# A nanobody against a DUF3224 domain-containing protein

Our target was a DUF3224 domain-containing protein, or possibly one domain of it. The site was a face of β-strands, bordered by a loop, that mixed aromatic and aliphatic side chains with a few charged ones.

Target sequence: MSTAEGTFDIDRWDDETYLDADGIKLGHVSVAKNFRGGLSGVSTARLLTAGGPVPTSAAYVAIERFVGAVDGVEGSFVLQHSAVMAGGSGDMSVRVVPDSGTGKLAGISGTLRIDKAADGTHSYRLEYEV

Starting nanobody: QVKLEESGGGLVQAGGSLRLSCAASERLSGYKQMAWFRQAPGAEREFVAVINLKNGDTYYADSVKGRFTISRDNAKVTVYLQMNNLKREDTAVYFCAVSRSNQSVAFFDSFAYWGQGTQVTVSS

Co-folded model of the target and the binder:
């Protein structure tokens, strides 16, 4: 089990609301990220989101493809996200999609934790095996 | 590219009031919502209040509801946070942020621009 840590920035956040009824909003978001640290590269993600009349209650699922290096090993892999939030807290699961690794990352497996750093940027910790 | 600047923070006695301002470097006409967040020492940044810039709808965290009011002046590109009946637990750095998105405030990443923050300290 290896650990890769660092930060990422959001370069692009394009969203569309495809349903807005009865105080419920369902959306689709296209996201681009730049990763620094143990992950060095870029990703794109597609989110399906749900929110309602309580703005701190929300959920999303996402598929995210990372391209770059993991601790210097080059390739790509896919992450699957699932999260439900209430009152500013909640459960988040981010995991490597099985057999999604390419190049020298073939066979990568693991889980990702995302936290907000004190300076407002997101930090991550990938626990992985290749 | 929008720059946000908070002002109006400072030291205030418990029970007192402060008004925070968040001035944008350009018009907010392309943005859909603006929010205040705060971060106490050793704590995670937390939601305080949000305003929909199109229709004016507001929402507040339970901890500030009834005491804080978010408002806007689109002609001056400024959003305000009126904070009344301040308590020691309101001590924090307050940040404003804007989003082109209608997404939930739980998606912090939807907020494209953040201010540098202004300190609010509530003494007994």
């Amino acid at each position: 089990m290896s650990t890769a840590e660092g930060t990422f920035d959001i370069d692009r956040w394009d969203d569309e609301t495809y349903l807005d009824a009865d105080g419920i909003k369902l959306g689709h978001v296209s996201v681009a990220k730049n990763f620094r640290g143990g992950l060095s590269g870029v990703s794109t993600a597609r989110l399906l989101t749900a929110g309602g009349p309580v703005p701190t209650s929300a959920a999303y699922v996402a598929i995210e493809r990372f391209v770059g290096a993991v601790d210097g090993v080059e390739g790509s892999f896919v992450l699957q996200h699932s999260a439900v939030m209430a009152g500013g807290s909640g459960d988040m699961s981010v995991r490597v999609v099985p057999d999604s690794g390419t190049g020298k990352l073939a066979g990568i497996s693991g889980t990702l934790r995302i936290d907000k750093a004190a300076d407002g940027t997101h930090s991550y910790r990938l626990e992985y095996e290749v | 590219q929008v720059k946000l600047e908070e002002s109006g923070g400072g030291l205030v006695q418990a029970g007192g009031s402060l008004r925070l301002s968040c001035a944008a470097s350009e018009r907010l006409s392309g943005y859909k919502q603006m929010a205040w967040f705060r971060q106490a020492p050793g704590a995670e940044r937390e939601f305080v209040a949000v305003i929909n810039l199109k229709n004016g709808d507001t929402y507040y965290a339970d901890s500030v509801k009834g005491r804080f009011t978010i408002s806007r002046d689109n002609a001056k590109v400024t959003v305000y946070l009126q904070m009344n009946n301040l308590k020691r637990e309101d001590t924090a750095v307050y940040f404003c942020a804007v989003s082109r998105s209608n997404q939930s405030v739980a998606f912090f990443d939807s907020f494209a621009y953040w201010g540098q923050g202004t300190q609010v300290t509530v003494s007994s």

Every structure and binding outcome here was computed, and none was measured. Residues are numbered sequentially along each chain, without an antibody numbering scheme. All mutations were in the binder, and each candidate was built on the running best, initially the starting nanobody.

## CDR3 and the target's P55 loop

We began with Q103Y/D109V in CDR3. Q103 had touched the target's D15 and V29 and hydrogen-bonded to T49, while D109 lay against I10, W13 and H122, hydrogen-bonding to the histidine. The variant's predicted binding paralleled the running best, which stayed. Y103 rested on the target's T49 and A58, V109 met F8, and the binder's K32 gained a salt bridge to D15. New contacts may have offset the lost hydrogen bonds.

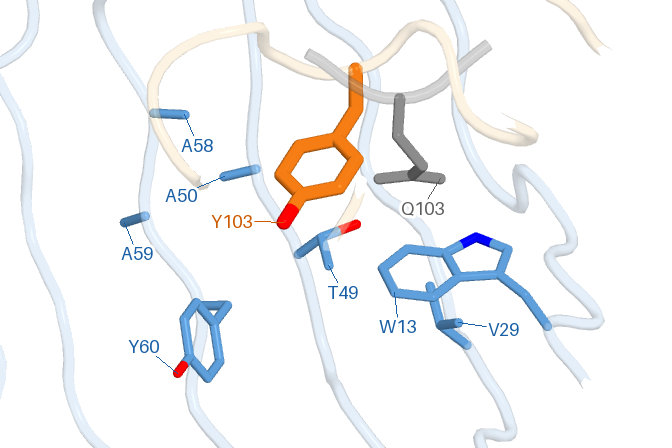
Q103Y near the target's V29, T49 and A58, with the old side chain gray, the new one orange and target residues blue. These views use one predicted model apiece and draw its polar contacts as dashes; the description keeps to bonds found in a majority of the models.

Next came S101N, at a serine that hydrogen-bonded to the target's D15. With it in place, the binder was predicted to underperform the running best. No reliable binding arrangement emerged. Perhaps the longer amide could not reproduce the serine's bond in this setting.

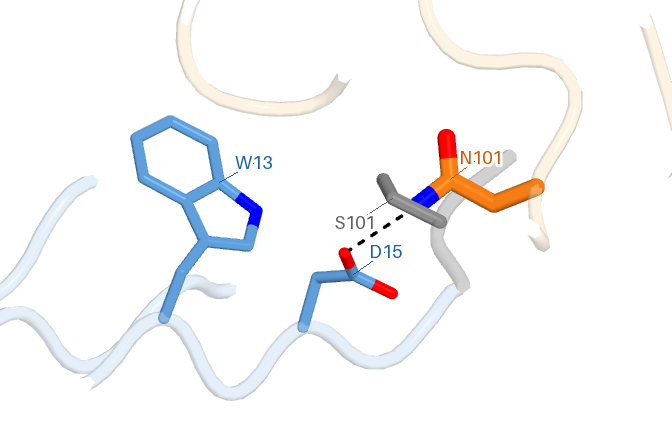
S101N beside the target's W13 and D15.

Y59H/V105A changed two residues facing the target's loop. Y59, in CDR2, touched V54 and P55, while V105 touched P55 and T56 and shared a backbone hydrogen bond with P55. The modelled complex was about equally stable, and the running best stood. H59 retained only P55, which A105 merely grazed. This edge apparently tolerated smaller side chains.

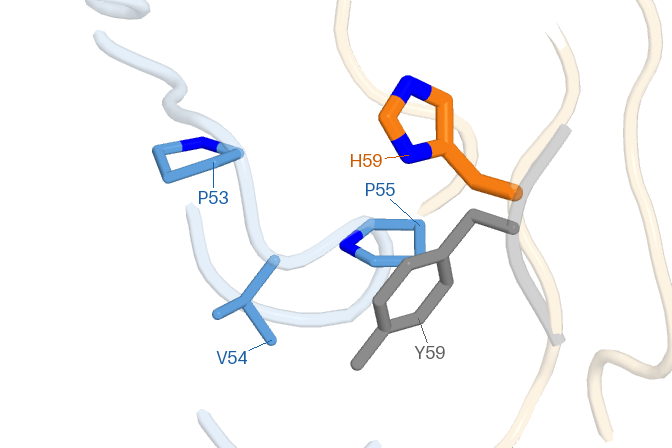
Y59H beside the target's P53, V54 and P55.

V105R/F108W replaced that same valine and a phenylalanine resting on the target's K116. This variant was predicted to bind far less tightly than the running best. It could not be placed with confidence. Either bulkier residue might have crowded the interface, but their effects were not separated.

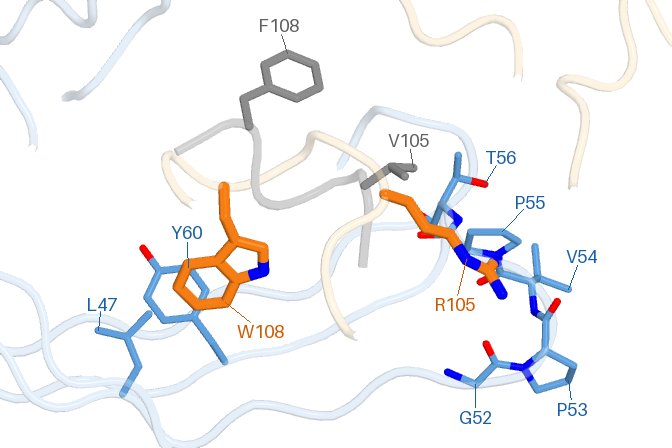
V105R/F108W laid onto the earlier design's pose, near the target's V54, P55, T56 and Y60.

Then came F107S. The binder's F107 sat among the target's W13, T49, A58, A59, Y60 and M85. With serine there, the binder likely ranked far below the running best, and the prediction settled on no dependable complex. A small hydroxyl group presumably could not replace a ring covering so much largely nonpolar surface.

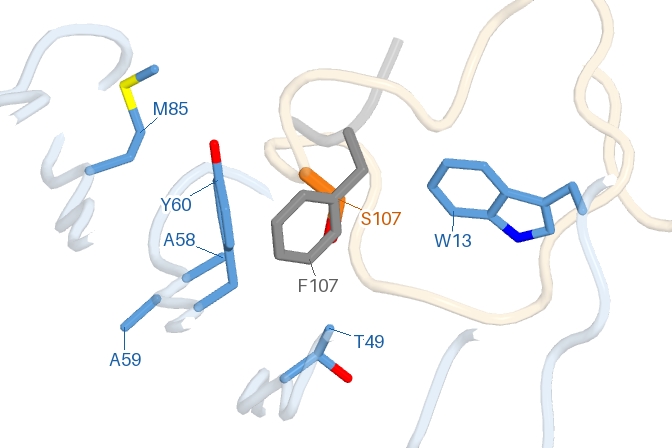
F107S among the target's W13, T49, A58, A59, Y60 and M85.

## CDR3 around the target's Y60 and H122

S110R changed a serine whose only contact was the target's W13. The variant's predicted binding far outperformed the running best, and it took over that role. In a shifted pose, R110 lay against the target's Y60, M92 and I114, hydrogen-bonded to Y60, and bonded through its backbone to H122. Arginine's long stem and polar tip probably suited this mixed patch, which serine had not reached. The move cost other contacts, including the bond from the binder's S101 to D15 and the contact of F108 with K116.

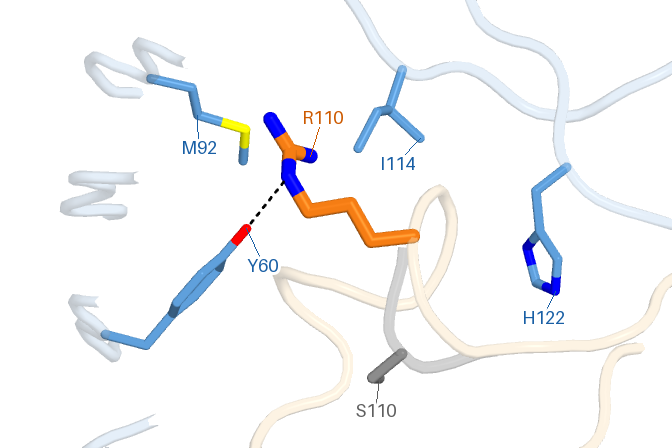
S110R with the target's Y60, M92, I114 and H122, the old binder laid onto the new pose.

R110H/F111Y altered that arginine and its neighbor, which nestled among the target's I10, W13, L47 and Y60. With both in place, the binder was expected to underperform the running best. The pose moved again: H110 touched W13 and Y60 but missed M92 and I114, and Y111 kept none of the phenylalanine's packing. The backbone of Y111 now bonded to the target's H122, while the binder's A112 and Y113 lost hydrogen bonds. Histidine's shorter reach or tyrosine's added hydroxyl could have been responsible.

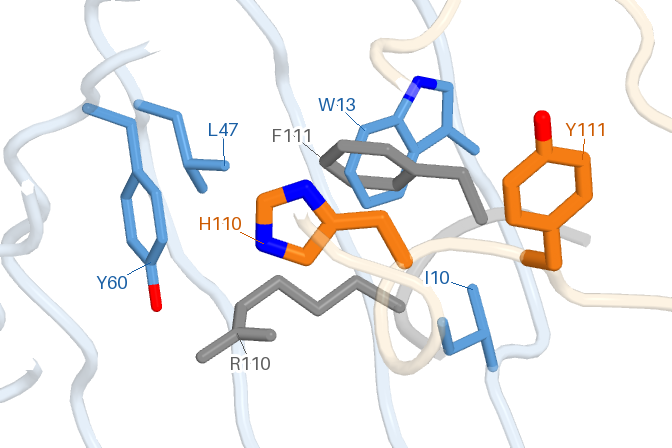
R110H/F111Y near the target's I10, W13, L47 and Y60, the old binder laid onto the new pose.

In V50L/Y113H, the CDR2 valine had no lasting target contact, whereas Y113 touched the target's T121 and hydrogen-bonded to the backbone of I10. The complex was predicted to be far less stable, and no trustworthy arrangement was found. Histidine may have been too short for that bond, though leucine could also have disturbed the nanobody itself.

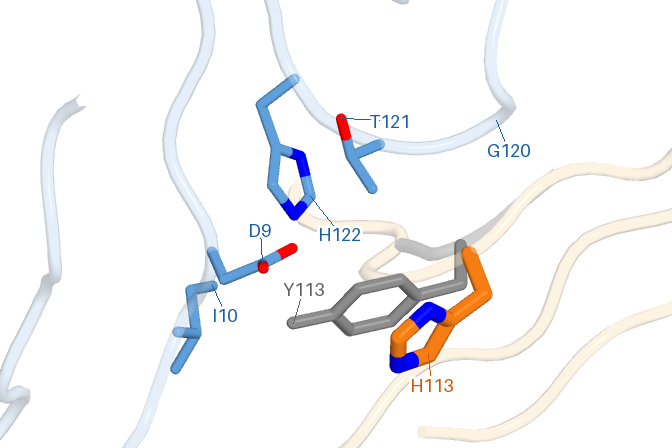
Y113H laid onto the earlier design's pose, near the target's I10, T121 and H122.

S101P returned to the binder's S101, which by now leaned on the target's W13. This variant was predicted to bind far less tightly than the running best. It adopted a different pose, with P101 making no consistent target contact. Proline restricts the backbone and lacks an amide hydrogen, so it may have reshaped CDR3.

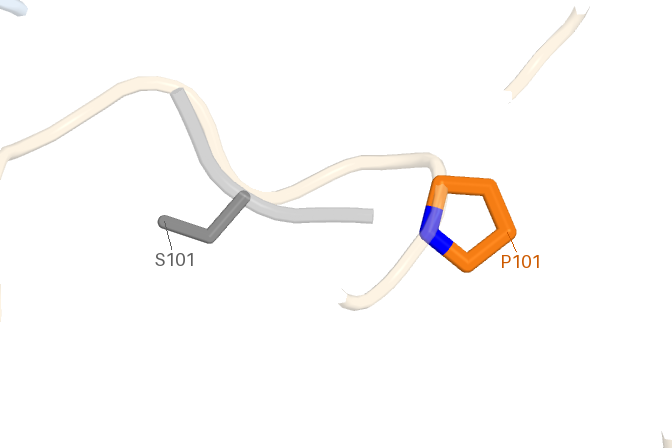
S101P, the old binder laid onto the new pose, with no target residue close enough to be drawn.

F111W enlarged the ring lying among the target's I10, W13, L47 and Y60. With it, the binder likely ranked far below the running best. No convincing pose was obtained, which suggested that the space could not accommodate an indole.

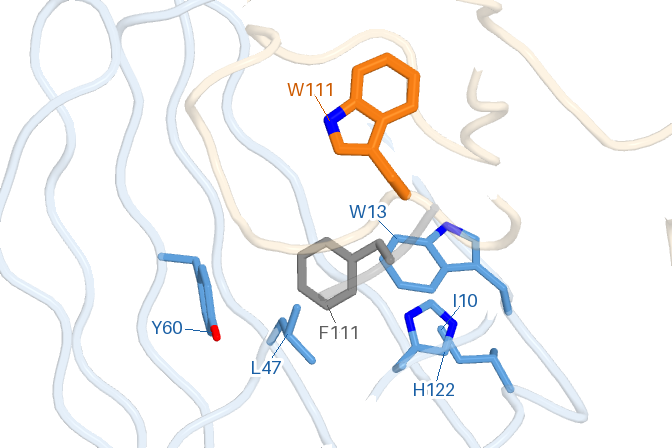
F111W laid onto the earlier design's pose, among the target's I10, W13, L47 and Y60.

S101G/F111L made both of those residues smaller, the serine against the target's W13 and the phenylalanine in the neighboring hydrophobic patch. Predicted binding paralleled the running best, which was kept. G101 only brushed W13 and D15, and L111 held just W13. Elsewhere, the binder's Q103 lost its bond to T49, while framework R45 gained a salt bridge to the target's D115, possibly compensating for the thinner packing.

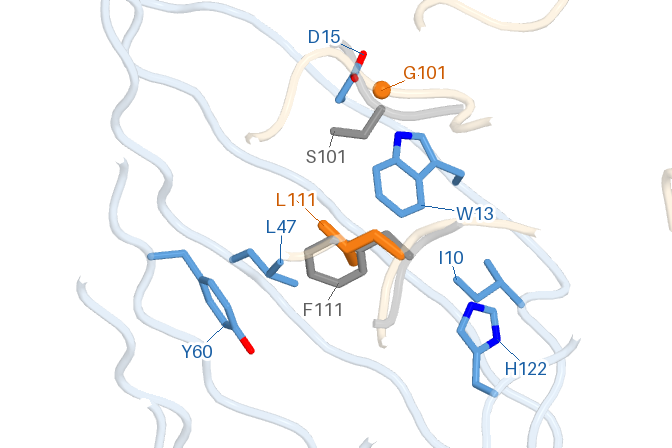
S101G/F111L near the target's I10, W13, D15, L47 and Y60.

D109I replaced an aspartate that now only skimmed the target's I114, D115, K116 and H122. With isoleucine in place, the binder was predicted to underperform the running best by a wide margin. I109 moved onto the target's W13 and Y60, with its backbone bonded to H122, and the binder's R45 and R100 lost contacts as the pose changed. The hydrophobic side chain may have drawn CDR3 out of register. Valine had been tolerated here, but alongside Q103Y and before S110R rearranged the interface.

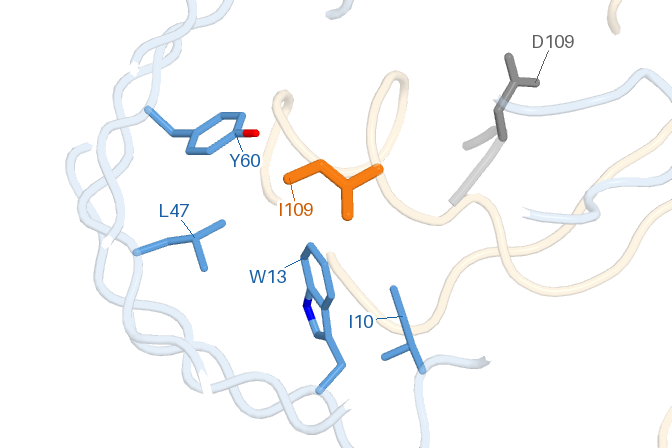
D109I near the target's I10, W13, L47 and Y60, the old binder laid onto the new pose.

## The sheet around the target's T49 and W13

D57S/Q103W paired a CDR2 aspartate that had no regular target contact with the glutamine that touched and hydrogen-bonded to the target's T49. The modelled complex was far more stable, and this candidate became the running best. W103 spread across the target's T49, A58 and Y60, while S57 stayed out of contact. The binder's R45 also formed a salt bridge with D115, and D109 made a backbone hydrogen bond with K116. The broad indole was the likelier cause, since it could cover more of the sheet, but neither mutation was tried alone.

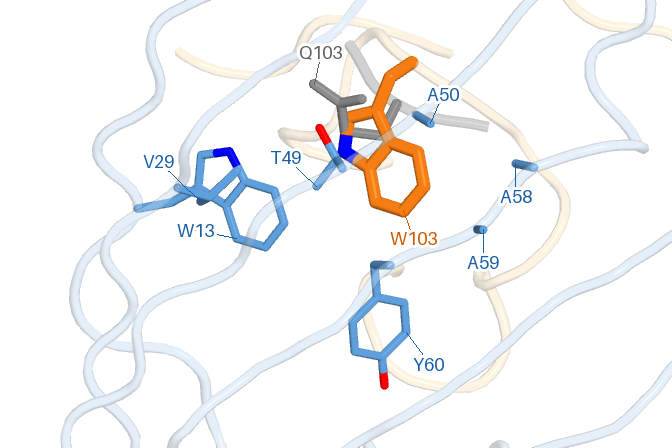
Q103W near the target's T49, A58 and Y60.

F111L was then tried by itself, where phenylalanine touched the target's W13, L47 and Y60. The variant was predicted to bind about as tightly as the running best and was not adopted. Leucine again kept only W13, so a smaller hydrophobic residue seemed sufficient here.

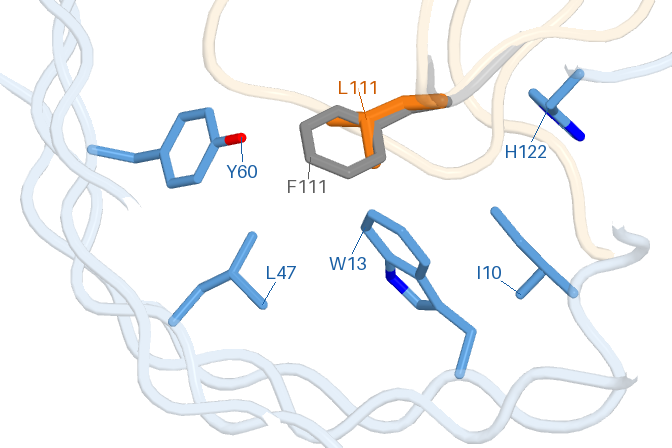
F111L among the target's W13, L47 and Y60.

S101N came up again, this time with the serine resting on the target's W13. With it, the binder likely ranked alongside the running best, which remained unchanged. N101 preserved the W13 contact, although the binder's D109 lost its backbone bond to K116. The same mutation had hurt the starting design, perhaps because serine then supplied a bond to D15 that this pose no longer used.

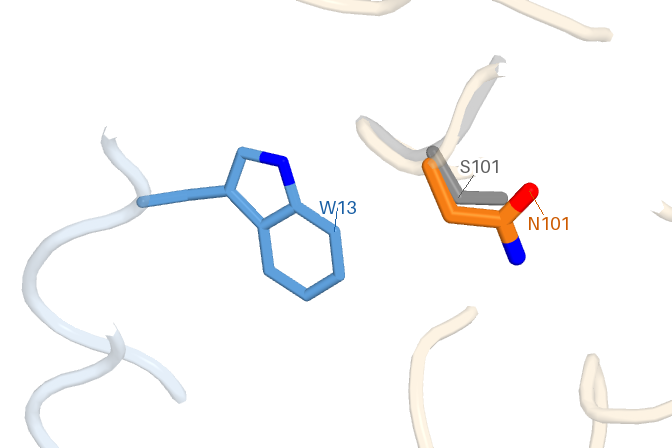
S101N beside the target's W13.

W103F/R110S shrank the tryptophan lying on the target's T49, A58 and Y60 and the arginine lying on Y60, M92 and I114. The variant's predicted binding fell far short of the running best. The binder repositioned, with F103 touching only T49 and S110 back on W13, and its R45 lost the salt bridge to D115. Undoing S110R probably explained some of the drop, given that mutation's effect alone, but the share due to phenylalanine was unknown.

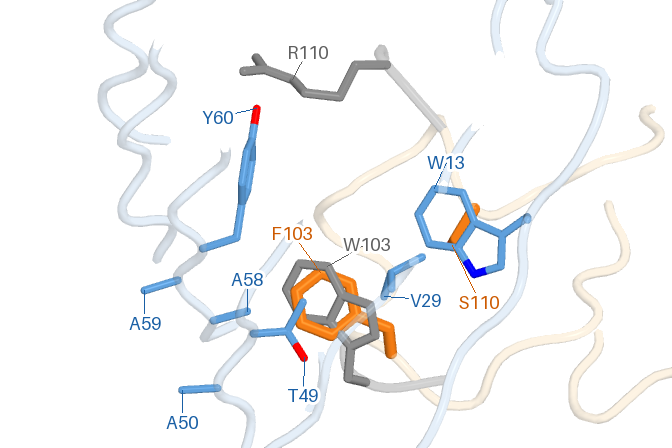
W103F/R110S near the target's W13, T49, A58 and Y60.

## The whole interface

The best design overall carried D57S/Q103W/S110R. It was predicted to bind far better than the starting nanobody, with a confidently modelled interface.

Final nanobody: QVKLEESGGGLVQAGGSLRLSCAASERLSGYKQMAWFRQAPGAEREFVAVINLKNGSTYYADSVKGRFTISRDNAKVTVYLQMNNLKREDTAVYFCAVSRSNWSVAFFDRFAYWGQGTQVTVSS

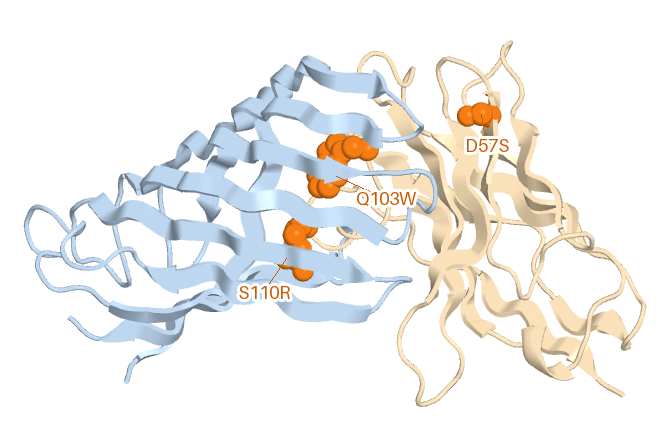
The final complex, with the target pale blue, the binder pale orange and side chains that differ from the start as orange spheres.

So what did this target want? The predictions favored a CDR3 that surrounded the target's Y60 with large side chains. The binder's F107 covered A58 through Y60, A83 and M85, and arginine at 110 reached M92 and I114. Tryptophan at 103, introduced together with D57S, spanned T49, A58 and Y60. Position 111 suited a moderately sized hydrophobic residue, phenylalanine or leucine, against the target's W13.

Around that core, the favored design kept the binder's Y113 bonded to the backbone of I10, aspartate at 109, and salt bridges from K32 and R45 to the target's D15 and D115, though those bridges were never tested directly. Smaller residues at binder positions 59 and 105 were tolerated in the starting design, as were glycine or asparagine at 101 after S110R.

The predictions argued against serine at 107, proline at 101, tryptophan at 111, isoleucine at 109 and a return to serine at 110. They also disfavored V105R/F108W, V50L/Y113H, R110H/F111Y and W103F/R110S as pairs. Added bulk was favored where it appeared to reach more of the sheet, and disfavored where it seemed to crowd a filled space or pull CDR3 out of place.